# Shaping a nanobody against a MarR-type protein from Enterococcus

The surface covered by the binder was mostly helical, with a short stretch of loop and one strand residue completing it. It belonged to an HTH MarR-type domain-containing protein from Enterococcus, and the sequence used may represent just one domain. The binder was a nanobody, with three variable loops (CDR1, CDR2 and CDR3) on an antibody framework. All structures and binding outcomes were computed rather than measured, so they may be mistaken.

Target sequence: MEPVKTNEDNLSENIYQANLVQQEFIETRLKKIGLTSHQARALNYISRYPGVIQKKIANYLGKQDATITNILKTLEKKDYIYREIPKNNERQKNLFLTEKGEESIKQIRLIFQDLEAQLTQELEAEEQLLLKKLLKKIQ

Starting nanobody: QVQLQESGGGLVQPGGSLRLSCAASGSDLSFYDTGWYRQPPGKQREWVATIPDNGKIKYADSVKGRFAISRDNAKNTVYLQMNDLKPEDTAVYYCNAGGPWYTSWGQGTQVTVSS

The two are predicted to dock like this:
């Protein structure tokens, strides 16, 4: 479903529309490899922090514990992650990527390489550098 | 798309210091959360320190007060200053740069702390 576009040619509307195009690209490509956006972000976080507990992922994603529990159960059922019980705390489960999880991280990276190529294909190198600088200024 | 290269590892005596560098190409590190990790012999990779694109620098308890992470945006480089090194700091040290969707890793640099 395409969002409604206005005729406003101000900066905020153009940023909003560019983000919608980017989000649709990301979600469409993740769906082709069987992932939602939240699943991909959770996998990336576990990749950065092997052994992380669920609470830290919930805080990172800004989601309630129940929502994260469902995301992680789905990822575990699909064999993207596994849990280990540390020797000194049998009630705490540390999260790790499986080999399939590691492969999914590579696939996610390729999606973002393709996105970058698509975003920049009509921009000169100088324009790309300037755009990055300007966007950083307003953040 | 960011590519990372670590350097500065080596052999050092206990109590010594080393400064690790993580030079980036292909993208500006200021867009990323950047961190240092290490993999001790026979153990899993563990987190050491993070310098986010915005927000507070964080350290693992085991290195707090001895290690300092910093970023030089002009050189597109992140550093890890390691002081008061101990034998348990022996590991291959990796840097990474990560956003919400994916993470890029360097190839690692060996640090050995031995008498």
């Amino acid at each position: 479903m395409e969002p409604v576009k206005t005729n406003e040619d101000n900066l905020s509307e153009n940023i909003y529309q560019a983000n919608l195009v980017q989000q649709e690209f990301i979600e469409t490509r993740l769906k082709k490899i069987g992932l939602t956006s939240h699943q991909a972000r959770a996998l990336n976080y576990i990749s950065r922090y092997p052994g992380v507990i669920q609470k830290k992922i919930a805080n990172y994603l800004g989601k309630q514990d129940a929502t994260i529990t469902n995301i992680l159960k789905t990822l575990e059922k699909k064999d993207y992650i596994y849990r280990e019980i540390p020797k000194n705390n049998e009630r705490q489960k540390n999260l790790f990527l499986t080999e399939k999880g590691e492969e999914s991280i590579k696939q996610i990276r390729l999606i973002f390489q393709d996105l970058e190529a698509q975003l920049t294909q009509e921009l000169e190198a100088e324009e790309q550098l300037l755009l990055k600088k300007l966007l950083k200024k307003i953040q | 798309q960011v590519q990372l290269q670590e350097s500065g590892g080596g052999l050092v005596q206990p109590g010594g210091s080393l400064r690790l560098s993580c030079a980036a190409s292909g993208s500006d590190l200021s867009f990323y959360d950047t961190g240092w990790y290490r993999q001790p012999p026979g153990k899993q990779r563990e987190w050491v320190a993070t310098i986010p694109d915005n927000g507070k620098i964080k350290y693992a308890d085991s290195v707090k007060g001895r290690f300092a992470i910093s970023r030089d945006n002009a050189k597109n480089t992140v550093y890890l200053q390691m002081n008061d090194l101990k034998p348990e700091d022996t590991a291959v040290y990796y840097c990474n740069a990560g956003g919400p969707w994916y993470t890029s890793w360097g190839q690692g640099t060996q640090v050995t702390v031995s008498s």

Numbering runs sequentially along each chain, without an antibody scheme. Every design was made by editing the parent sequence, meaning the best nanobody up to that point.

## 1. Ala97Asp and Thr103Asp

Computationally, the binder carrying Ala97Asp and Thr103Asp bound less favorably than the parent sequence. The edits put two negative charges into CDR3. Neither nanobody could be placed reliably on the target, so no contacts explained the loss, and the pair was dropped.

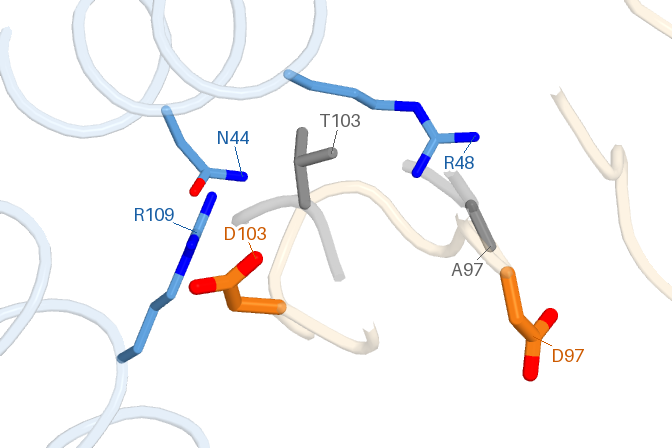
Ala97Asp and Thr103Asp, with old side chains in gray, new ones in orange, and target Asn44, Arg48 and Arg109 in blue. Throughout, dashed lines are the polar contacts of just the one model drawn; the text goes by what most predictions agree on, which may be fewer bonds.

## 2. Trp101Tyr

Trp101Tyr against the parent sequence was a tie in predicted binding. A smaller aromatic ring replaced the indole in CDR3, but the binding geometry remained uncertain with either. The parent sequence stayed.

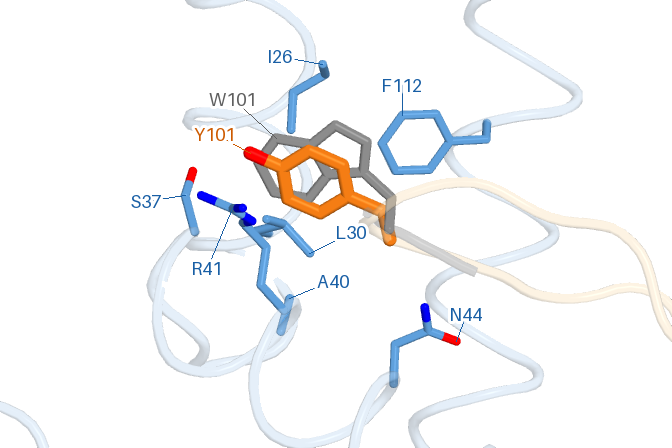
Trp101Tyr with target Leu30, Ser37, Arg41 and Phe112.

## 3. Asp28Phe

As a result of Asp28Phe, predicted affinity decreased. CDR1 traded a carboxylate for a hydrophobic ring, though without a dependable model of either complex the cause remained open. Asp28 was retained.

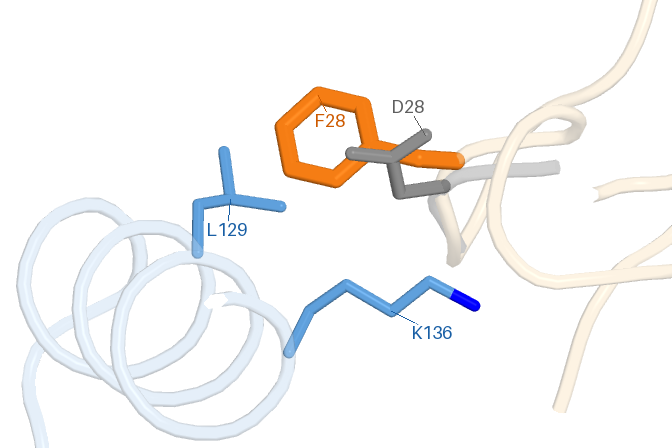
Asp28Phe with target Leu129 and Lys136.

## 4. Tyr102Pro

The binder carrying Tyr102Pro was computed to bind less well than the parent sequence. Proline removed an aromatic ring and a backbone NH from CDR3. Either might have mattered, but neither complex gave trustworthy contacts, and the edit was discarded.

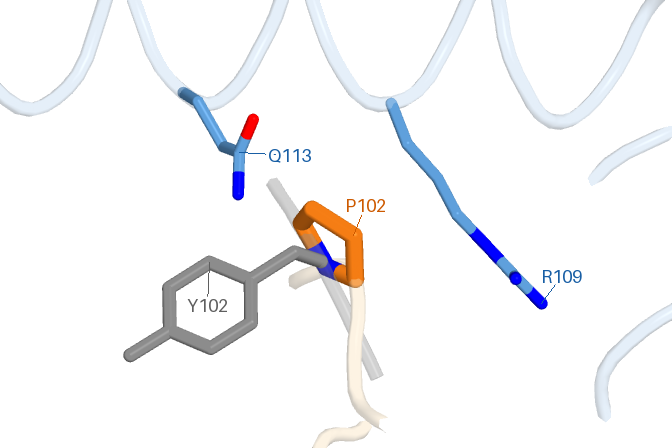
Tyr102Pro with target Arg109 and Gln113, the old binder superimposed on the new pose.

## 5. Ser30Asp

Between Ser30Asp and the parent sequence, predicted binding was about even. The extra charge in CDR1 left the nanobody's placement as uncertain as before, and the starting sequence remained the parent.

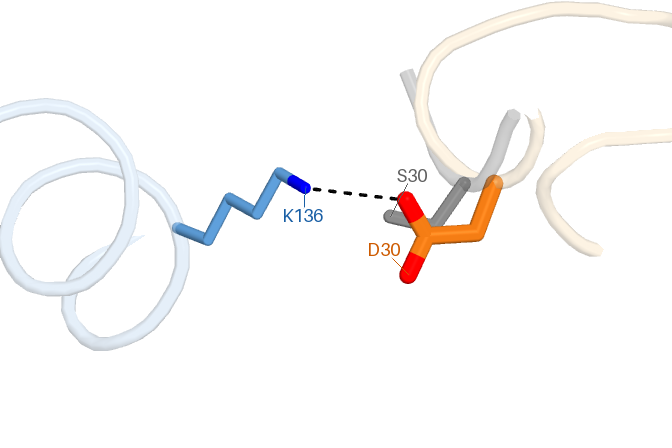
Ser30Asp with target Lys136.

## 6. Thr103Asp

With Thr103Asp alone, predicted affinity increased greatly, and a well-defined complex emerged. In CDR3, Asp103 lay against target Arg48 and formed a salt bridge with it. It also made a hydrogen bond to target Asn44 and a backbone hydrogen bond to target Arg109.

A carboxylate can accept hydrogen bonds while pairing with arginine's positive charge, which probably suited this site better than neutral threonine. This design became the parent sequence. Since design 1 differed from it only by Ala97Asp, that edit had evidently cancelled the benefit.

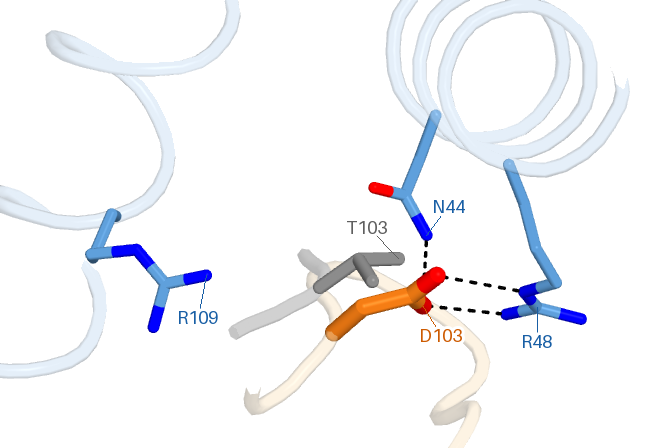
Thr103Asp with target Asn44, Arg48 and Arg109.

## 7. Thr50Ser

In the calculation, the binder carrying Thr50Ser bound comparably to the parent sequence. This CDR2 position only grazed target Tyr49 with either side chain, so threonine's methyl group seemed to contribute little. Thr50 stayed.

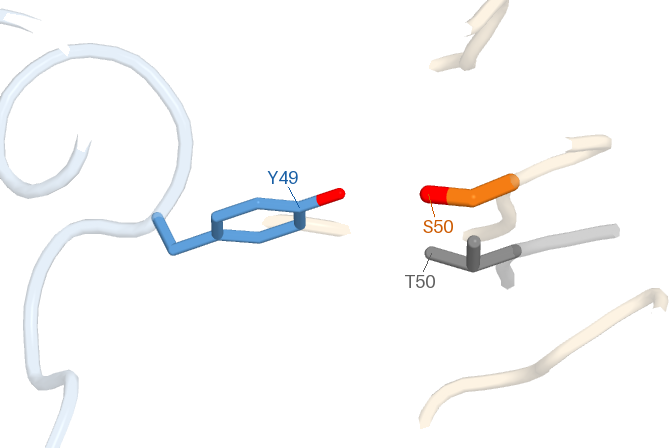
Thr50Ser with target Tyr49.

## 8. Gly98Ala

Set against the parent sequence, Gly98Ala had the advantage in predicted binding. Both glycine and alanine merely brushed target Arg48, but new packing appeared elsewhere: framework Gln44 met target Pro50, and binder Trp101 met target Leu30. Alanine allows fewer backbone conformations than glycine, so it may have helped indirectly by steadying CDR3. The edit was carried forward.

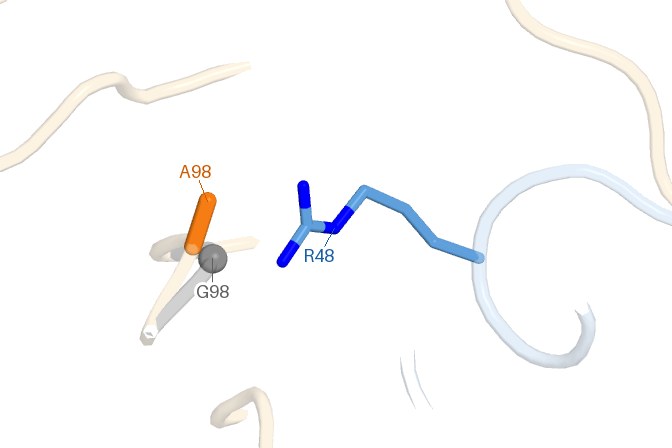
Gly98Ala with target Arg48.

## 9. Gly99Val

Following Gly99Val, predicted affinity fell sharply. Gly99 in CDR3 had made backbone hydrogen bonds to target Asn44 and Arg48, whereas the variant had no reliable placement. Valine branches right beside the backbone and may have disfavored the loop shape those bonds required. The edit was dropped.

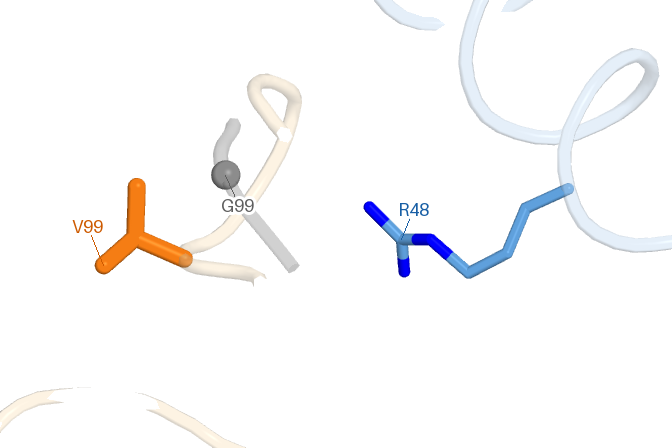
Gly99Val with target Arg48, the variant superimposed on the parent's pose.

## 10. Tyr102Phe

The binder carrying Tyr102Phe was modelled as binding far less favorably than the parent sequence. Tyr102 had rested against target Arg109 and Phe112, and with phenylalanine the complex became ill-defined. Only a hydroxyl was removed, yet it had shown no hydrogen bond to the target, so the contacts did not explain such a large loss. Tyr102 was kept.

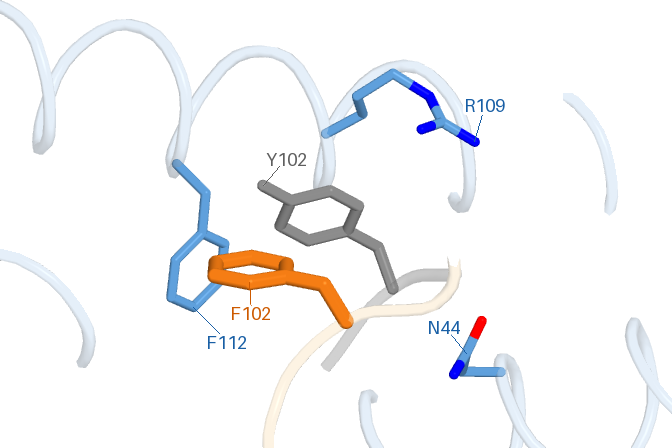
Tyr102Phe with target Asn44, Arg109 and Phe112, the variant superimposed on the parent's pose.

## 11. Ala98Ser and Asp103Phe

Ala98Ser with Asp103Phe, compared with the parent sequence, left a large predicted advantage to the parent. Phenylalanine could reproduce neither the salt bridge to target Arg48 nor a side-chain hydrogen bond to target Asn44, and no convincing complex remained. That seemed a likelier cause than altering Ala98, which hardly reached the target, but the edits were not tested separately. Neither was kept.

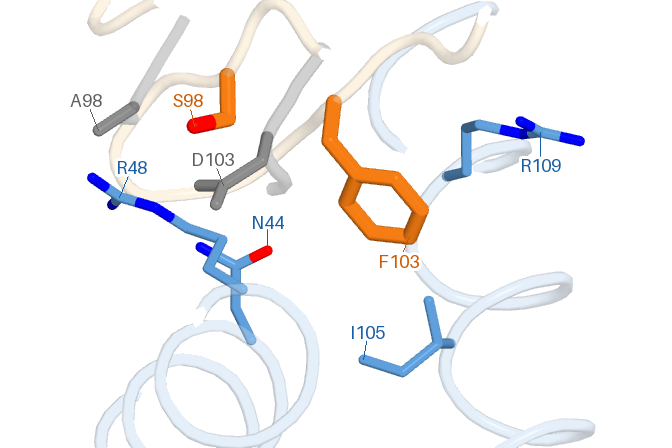
Ala98Ser and Asp103Phe with target Asn44, Arg48, Ile105 and Arg109.

## 12. Ser30Asp and Trp101Tyr

As a result of Ser30Asp and Trp101Tyr together, predicted affinity increased. Trp101 had packed against target Ile26, Leu30, Ser37, Ala40, Arg41 and Phe112. Tyrosine gave up Ile26, kept the others and added a hydrogen bond to Ser37. Binder position 30 made no persistent target contact before or after, while neighboring Phe31 lost its packing against target Lys136.

The new hydrogen bond was a plausible contributor, but neither edit could take the credit alone. Each had been neutral in the starting sequence, a reminder that an edit's effect can depend on its background. Both entered the parent sequence.

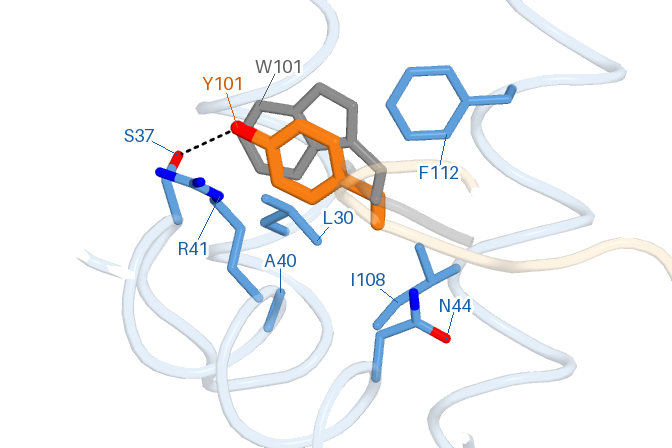
Trp101Tyr with target Leu30, Ser37, Ala40, Arg41 and Phe112.

## 13. Tyr101Phe

Computationally, the binder carrying Tyr101Phe bound much less favorably than the parent sequence. The edit removed the hydroxyl available to bond with target Ser37, and the nanobody's placement became uncertain. Tryptophan had supported a defined complex without that bond, perhaps through its larger surface, whereas phenylalanine offered neither the bulk nor the polar group. Tyr101 stayed.

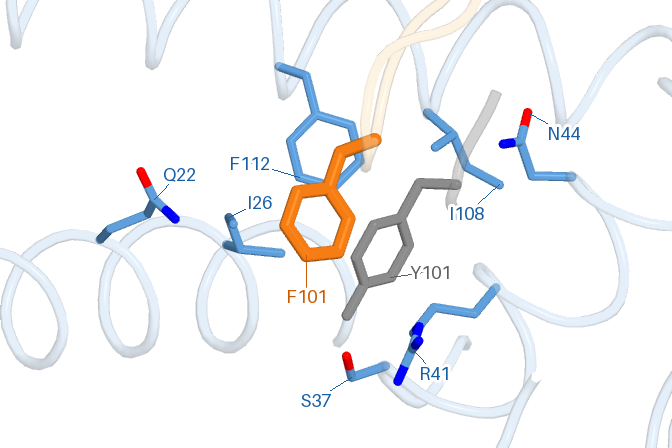
Tyr101Phe with target Ile26, Ser37, Arg41 and Phe112.

## 14. Gly99Gln

Gly99Gln and the parent sequence finished about level in predicted binding. Glutamine preserved the backbone hydrogen bonds to target Asn44 and Arg48. Binder Pro100 and Asp103 also gained backbone hydrogen bonds to Asn44, without evident benefit. Position 99 could therefore accept a side chain, possibly because glutamine, unlike valine, is unbranched near the backbone. The parent sequence kept glycine.

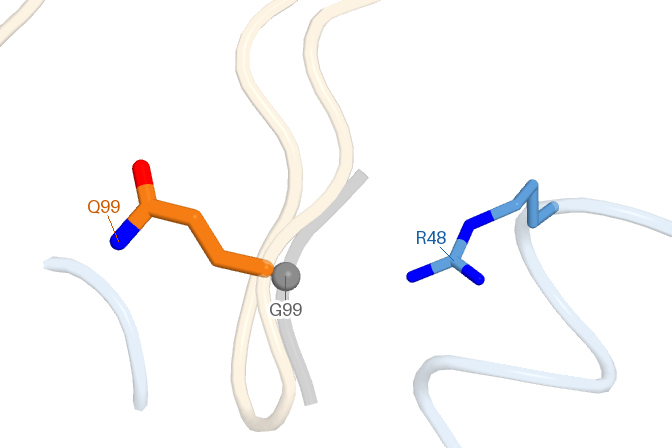
Gly99Gln with target Arg48.

## 15. Lys56Arg and Gly99Gln

With Lys56Arg and Gly99Gln, predicted affinity held. Neither basic residue at CDR2 position 56 engaged the target consistently. Gln99 again maintained the backbone bonds to target Asn44 and Arg48, and binder Pro100 again added one to Asn44. Neither edit was adopted.

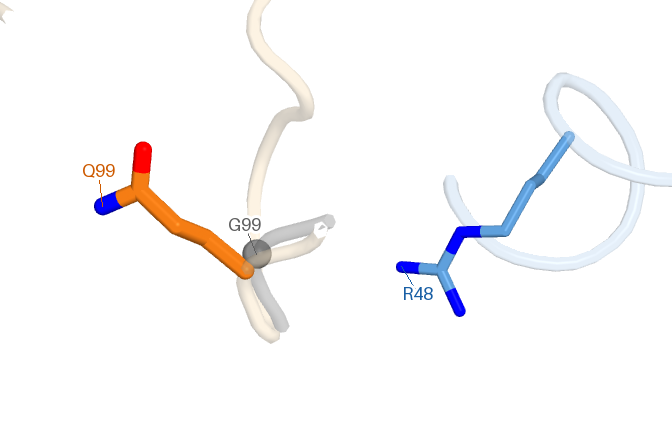
Gly99Gln in this design, with target Arg48.

## 16. Asp103Arg

The binder carrying Asp103Arg was predicted to bind far less favorably than the parent sequence. The carboxylate that had engaged target Asn44 and Arg48 gave way to a long, positive side chain, and the complex was no longer well defined. Loss of the salt bridge, along with repulsion from target Arg48 and Arg109, offered a likely explanation. Asp103 was retained.

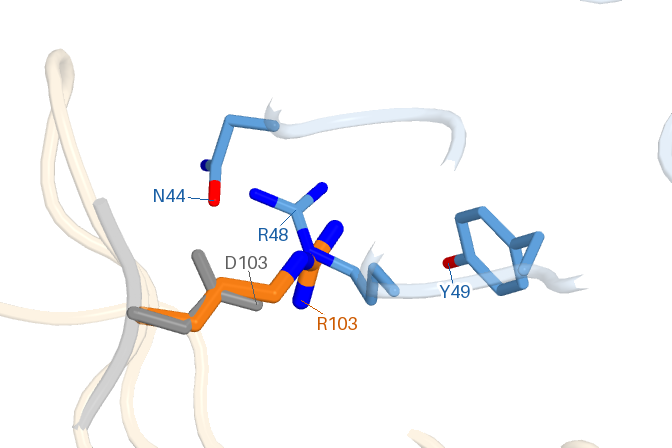
Asp103Arg with target Asn44, Arg48 and Tyr49, the variant superimposed on the parent's pose.

## What the target asked of a binder

The best overall was design 12, which carried Ser30Asp, Gly98Ala, Trp101Tyr and Thr103Asp. It had a confidently modelled interface and was predicted to bind far better than the starting nanobody.

Final nanobody: QVQLQESGGGLVQPGGSLRLSCAASGSDLDFYDTGWYRQPPGKQREWVATIPDNGKIKYADSVKGRFAISRDNAKNTVYLQMNDLKPEDTAVYYCNAAGPYYDSWGQGTQVTVSS

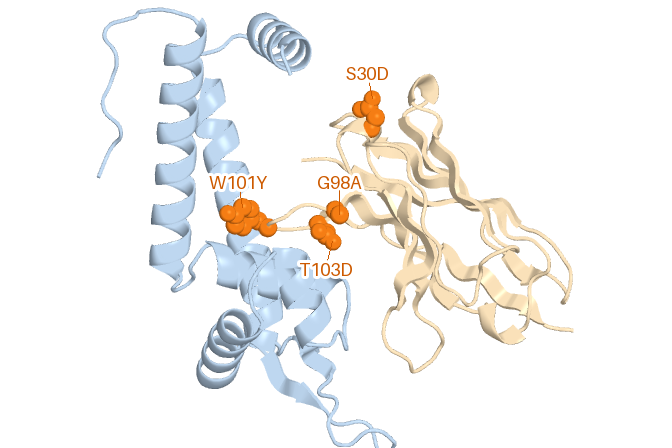
The final complex, with the target in pale blue, the binder in pale orange, and side chains that differ from the start as orange spheres.

Target Arg48 was a hub of the modelled interface, met by CDR3 and by framework Tyr37 and Trp105. Binder Tyr37 and Trp47 packed against target Tyr49, with Tyr37 also hydrogen-bonding to it. Binder Gln44 lay on target Pro50 and Phe96, binder Arg45 bonded to the backbone of target Ser47, and binder Gln1 touched target Gln113. These framework positions were never edited, so their preferences remained untested.

Above all, the predictions favored aspartate at binder position 103, facing target Asn44 and Arg48. They favored tyrosine at 101, where it combined packing with a hydrogen bond to target Ser37, and tyrosine at 102, against target Arg109 and Phe112. Alanine was preferred to glycine at 98, while glycine or glutamine preserved the backbone bonds at 99. In CDR1, Asp28 formed a salt bridge with target Lys136 in the final model, whereas Asp30 had no established role of its own.

Conservative edits at binder positions 50 and 56 made little difference. The predictions argued against aspartate at 97, valine at 99, proline at 102, phenylalanine at 28, 101 or 102, and giving up the negative charge at 103.